# Reading an antibody interface on an OmpR family regulator

One arginine, set in a helix of the target, is touched by both chains of the antibody facing it. The target is a DNA-binding response regulator of the OmpR family, possibly a single domain of it, and the binder is an antibody Fv.

Target sequence: MPYTILVADDEPAIRTMLEVILSADGHEIVAVPDGKAALDYLRDHTPDVMLLDIKMPHMDGFEICSRVKRVKRLRDTPVLLLTGFDDDQTRDHAKLVGADDIVYKPLSGKNLRGRVNQLVAARRP

Starting design: VH: QVQLVQSGAEVKKPGASVKVSCKAFGYTFIFSPIHWVRQAPGQGLEWVGWISARTGLTNYAQKFQGRVTMTRDTSISTAYMELSRLRSDDTAVYYCARLTVNPDVKHIWGQGTMVTVSS VL: DIQMTQSPSSVSASVGDRVTIACRASESIEEFLNWYQQRPGKAPQLLIYAASNLESGVPSRFSGSGSGTDFTLTINSLQPEDFATYYCQQLESILYTFGGGTKLEIK

All structures and binding effects here are computed, and none is measured in a laboratory. Binder residues are marked heavy or light and are numbered sequentially along each chain, without an antibody numbering scheme.

## The light chain's first loop and the heavy chain's first two

Light F32, in CDR-L1, rests against target R67 and V71. Does light F32W reduce the binder's predicted affinity? Yes, it reduces it, and the starting design stays. The variant has no reliable pose, so it is only a guess that the larger ring fits poorly in these surroundings.

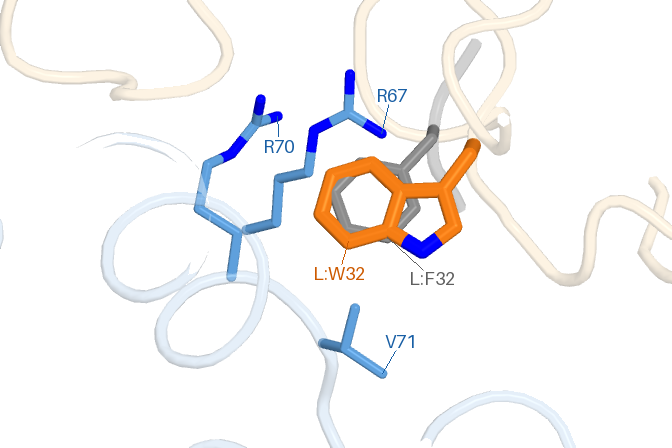
Light F32W with target R67, R70 and V71, showing the old side chain in gray, the new one in orange and target residues in blue. The close-ups each come from a single predicted structure, whose polar contacts are dashed; the discussion ignores those that don't recur across predictions.

Heavy L57, in CDR-H2, lies against target loop residues P57 and H58. True or false: heavy L57K would cost the binder some predicted binding. True, binding is lost in the model, and leucine stays. The lysine cannot be placed with confidence, but its charged tip may be a poor match for the proline's nonpolar ring.

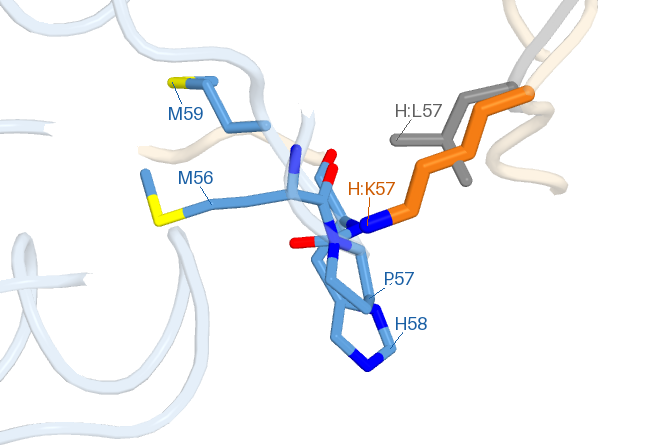
Heavy L57K, laid onto the earlier design's pose, with target M56, P57, H58 and M59.

Light E31, in CDR-L1, only grazes target K72. Would light E31D be expected to bind any differently from the best design so far? Yes, more weakly, so the edit is dropped. Aspartate keeps the charge with a shorter reach, but one faint contact and an uncertain new pose do not explain the loss.

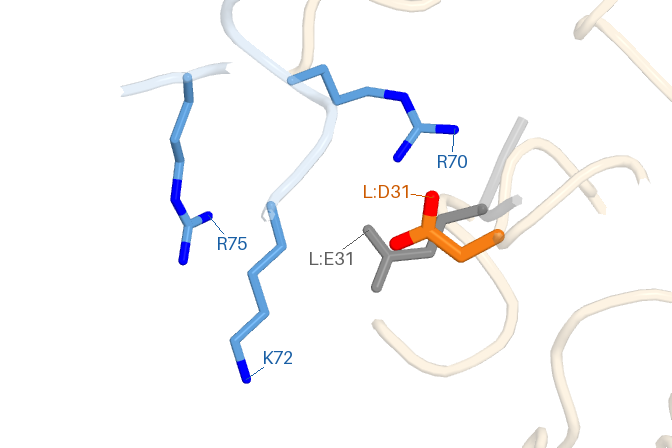
Light E31D with target R70, K72 and R75.

Heavy F31, in CDR-H1, covers Q89, D92, H93 and L96 on a target helix, and its backbone hydrogen-bonds to that histidine. Does heavy F31L reduce the computed affinity? Yes, it does, and phenylalanine stays. No dependable pose emerges, though leucine probably cannot cover this patch as a broad, flat ring does.

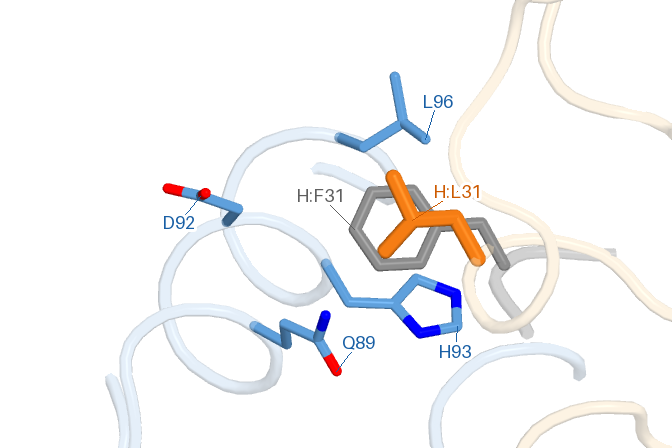
Heavy F31L with target Q89, D92, H93 and L96.

## The light chain beside the target's arginines

Light E30, in CDR-L1, forms a salt bridge with target R73. True or false: light E30L would cost the binder some predicted binding. False; it gains binding in the model and becomes the best design so far. Leucine only brushes target R43 and R73. Elsewhere, target R70 trades a hydrogen bond with the backbone of heavy V101 for one with heavy N102. An exposed salt bridge can be worth little because water competes for both charges, but these contacts do not clearly explain the gain.

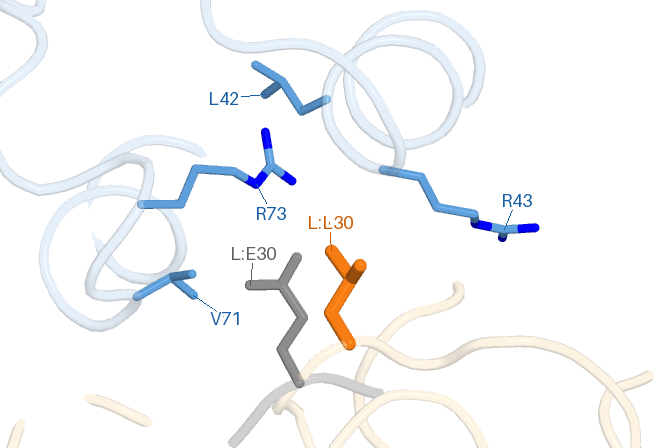
Light E30L with target L42, R43, V71 and R73.

Light S93, in CDR-L3, makes faint contact with target M59 and R67. Would light S93I change how the binder is predicted to bind? Yes, it is expected to bind far more weakly, and serine stays. The new pose is unresolved. A bulky, branched side chain may distort a loop whose neighboring backbone, at light L91 and E92, hydrogen-bonds to target R67.

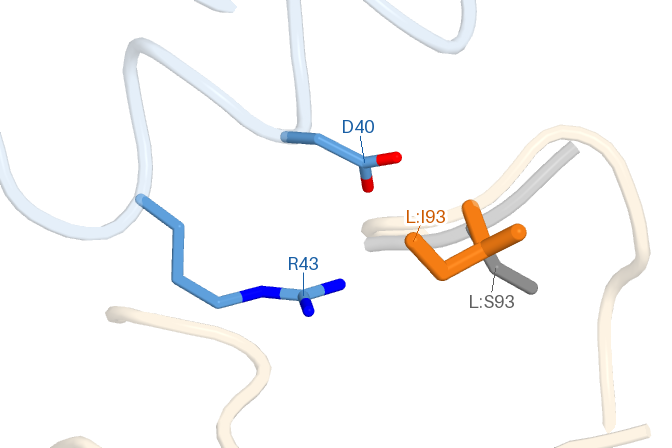
Light S93I with target D40 and R43.

## CDR-H1 and CDR-H2

Heavy I30, in CDR-H1, leans on target Q89. Does heavy I30K reduce the predicted affinity? Yes, by a wide margin, and the edit is dropped. There is no trustworthy pose to inspect, but a flexible, charged residue may unsettle the nonpolar packing next to heavy F31.

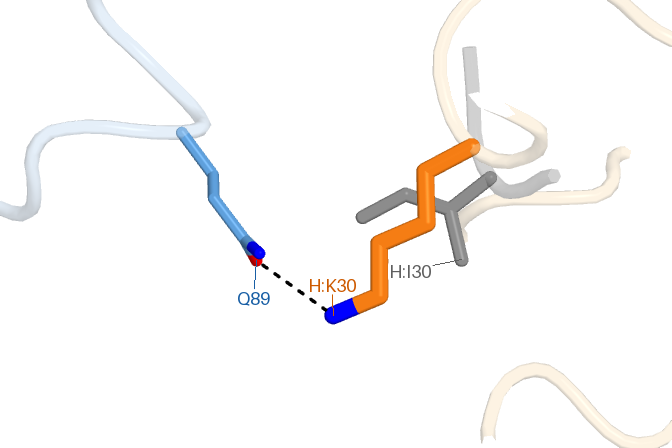
Heavy I30K with target Q89.

Heavy S52, in CDR-H2, just reaches target D60. True or false: heavy S52Y would cost the binder some predicted binding. True, the computed loss is large, and serine stays. The model settles on no clear arrangement. Plausibly, a position that accommodates serine lacks room for a tyrosine ring.

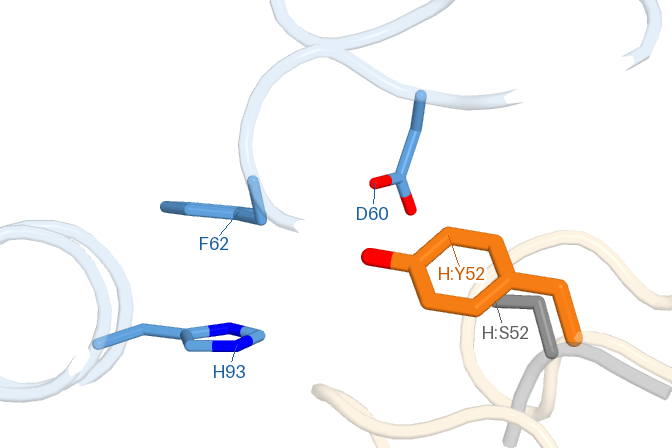
Heavy S52Y, laid onto the earlier design's pose, with target D60, F62 and H93.

## Along the target's helices

Light L91, in CDR-L3, hydrogen-bonds to target R67 through its backbone. Would light L91D be expected to bind any differently from the best design so far? Yes, more strongly, and it is carried forward with light E30L. Aspartate keeps the backbone bond and adds a salt bridge to target R70. That arginine also gains packing with light F32 and a hydrogen bond with light N34, while losing its bond to heavy N102 and its contact with heavy P103. The likely benefit is a negative partner that settles the arginine against the light chain.

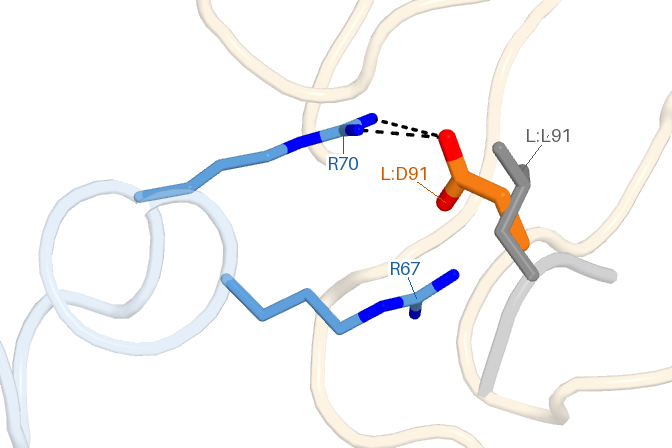
Light L91D with target R67 and R70.

Heavy T28, in CDR-H1, skims target Q89. Does heavy T28V reduce the predicted affinity? No, it leaves it about as it is, and the edit is not kept. Valine touches the same glutamine just as lightly, suggesting that the threonine hydroxyl matters little at this edge.

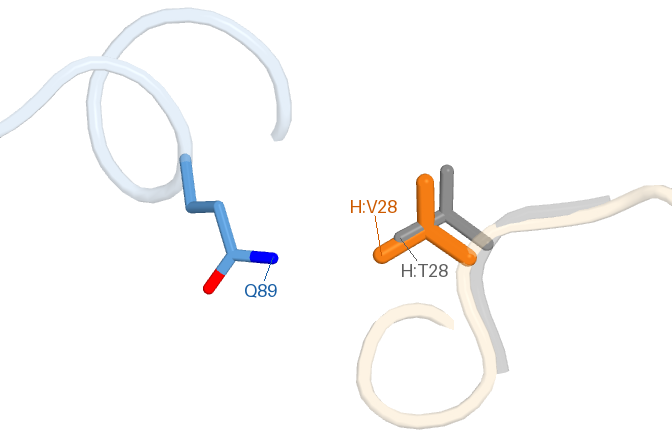
Heavy T28V with target Q89.

## Around the target loop from I54 to D60

Heavy L57 still sits against target P57 and H58. True or false: heavy L57Y would cost the binder some predicted binding. False; modelled binding improves, and the edit joins the best design so far. Tyrosine lies against target M56 and P57, while heavy N59 gains a hydrogen bond to target H58. A broad ring probably suits the methionine and proline surface better than either the smaller leucine or the charged lysine.

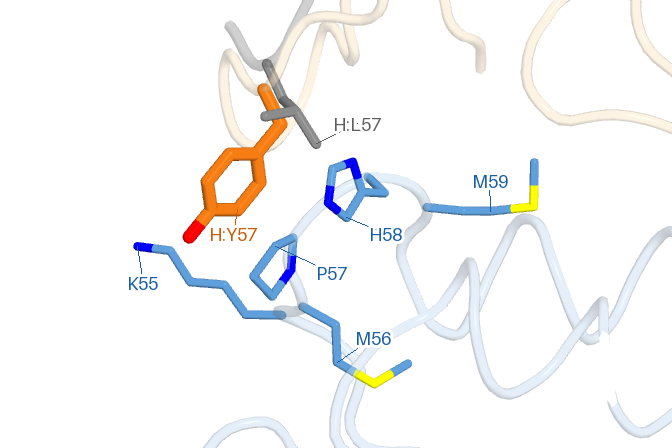
Heavy L57Y with target K55, M56, P57, H58 and M59.

Heavy T55, in CDR-H2, has a glancing contact with target K55. Would heavy T55S be predicted to bind any differently? No, essentially no differently, and threonine stays. Serine makes no lasting target contact. Elsewhere, light L30 settles against target R43 and heavy Y57 loses its packing with target M56. The threonine methyl group appears dispensable.

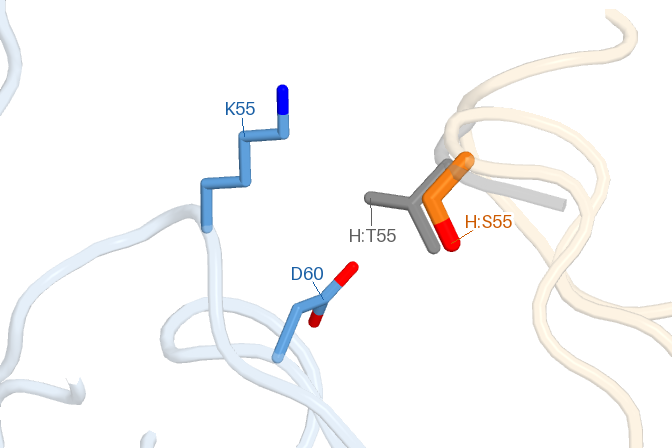
Heavy T55S with target K55 and D60.

Light I94, in CDR-L3, nestles against target K36, H58 and M59. Does light I94T reduce the computed affinity? No, it remains about level, and the edit is not carried forward. Threonine keeps the packing with target K36 and M59 but not H58, and light Y96 gains a hydrogen bond to target R67. Its similar branched shape may preserve enough of the fit.

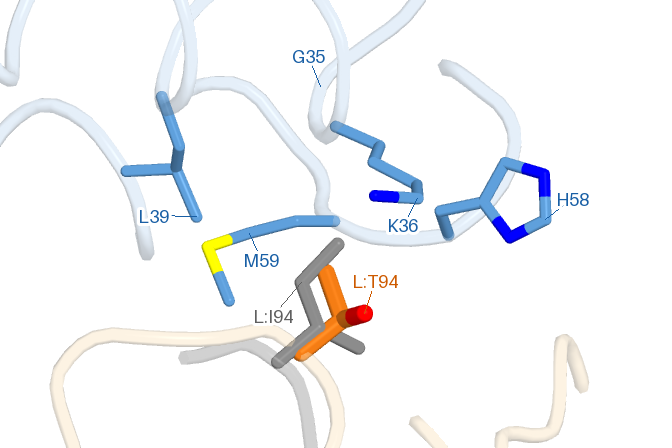
Light I94T with target G35, K36, L39, H58 and M59.

Heavy W50, in CDR-H2, presses on target M59. True or false: heavy W50F would cost the binder some predicted binding. True, binding weakens in the model, and tryptophan stays. Phenylalanine loses the methionine contact and only grazes target H58, probably because its single ring cannot fill the same space.

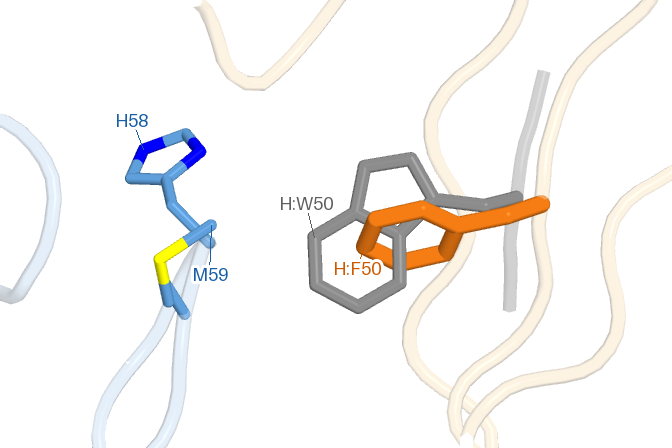
Heavy W50F with target H58 and M59.

## CDR-L1 at target R70

Light F32 now contacts target R67, R70 and V71. Would light F32W, made in this setting, be expected to bind any differently from the best design so far? Yes, more strongly, and the edit is kept. Tryptophan lies against target R70 and V71. That arginine gains a backbone hydrogen bond from light D91 and loses one from heavy V101, while light E27 loses its salt bridge to target R43.

The same edit lowers predicted binding in the starting design, so its value depends on context. Light D91 may hold the arginine where a larger ring can cover it, but light E30L and heavy L57Y are also present, and no variant isolates the cause.

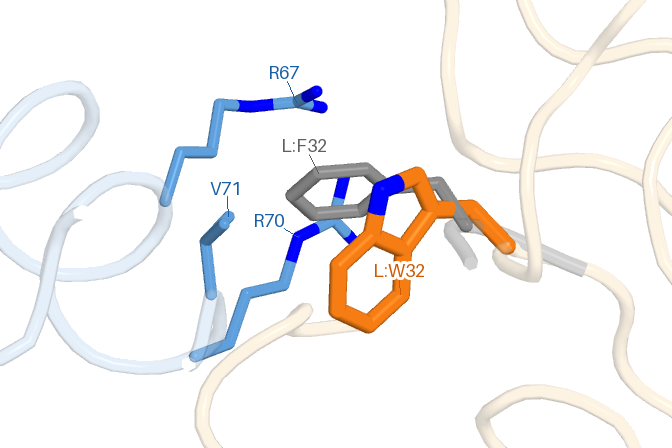
Light F32W with target R67, R70 and V71.

## The whole interface

The best design overall carries heavy L57Y and light E30L/F32W/L91D. It is predicted to bind far better than the start, and its interface is modelled with confidence.

Final design: VH: QVQLVQSGAEVKKPGASVKVSCKAFGYTFIFSPIHWVRQAPGQGLEWVGWISARTGYTNYAQKFQGRVTMTRDTSISTAYMELSRLRSDDTAVYYCARLTVNPDVKHIWGQGTMVTVSS VL: DIQMTQSPSSVSASVGDRVTIACRASESILEWLNWYQQRPGKAPQLLIYAASNLESGVPSRFSGSGSGTDFTLTINSLQPEDFATYYCQQDESILYTFGGGTKLEIK

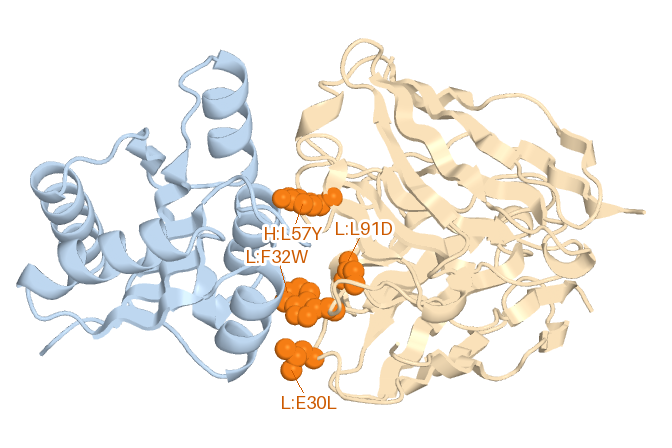
The whole final complex, with the target in pale blue, the binder in pale orange and side chains that differ from the start as orange spheres.

The predictions favor a binder that surrounds target R70, with aspartate at light 91 and, in that improved setting, tryptophan at light 32. Heavy V101 packs alongside, the backbone of light D91 and E92 holds target R67, and light E92 pairs with target R43. Not every arginine needs an acidic partner, since leucine is preferred to glutamate at light 30.

Elsewhere, the predictions favor aromatic rings: phenylalanine at heavy 31 on the target helix from Q89 to L96, tryptophan at heavy 50 on target M59, and tyrosine at heavy 57 on target M56 and P57. They tolerate the modest swaps tried at heavy 28, heavy 55 and light 94. They argue against smaller side chains at heavy 31, heavy 50 and light 31, lysine at heavy 30 or 57, and bulky replacements for the serines at heavy 52 and light 93.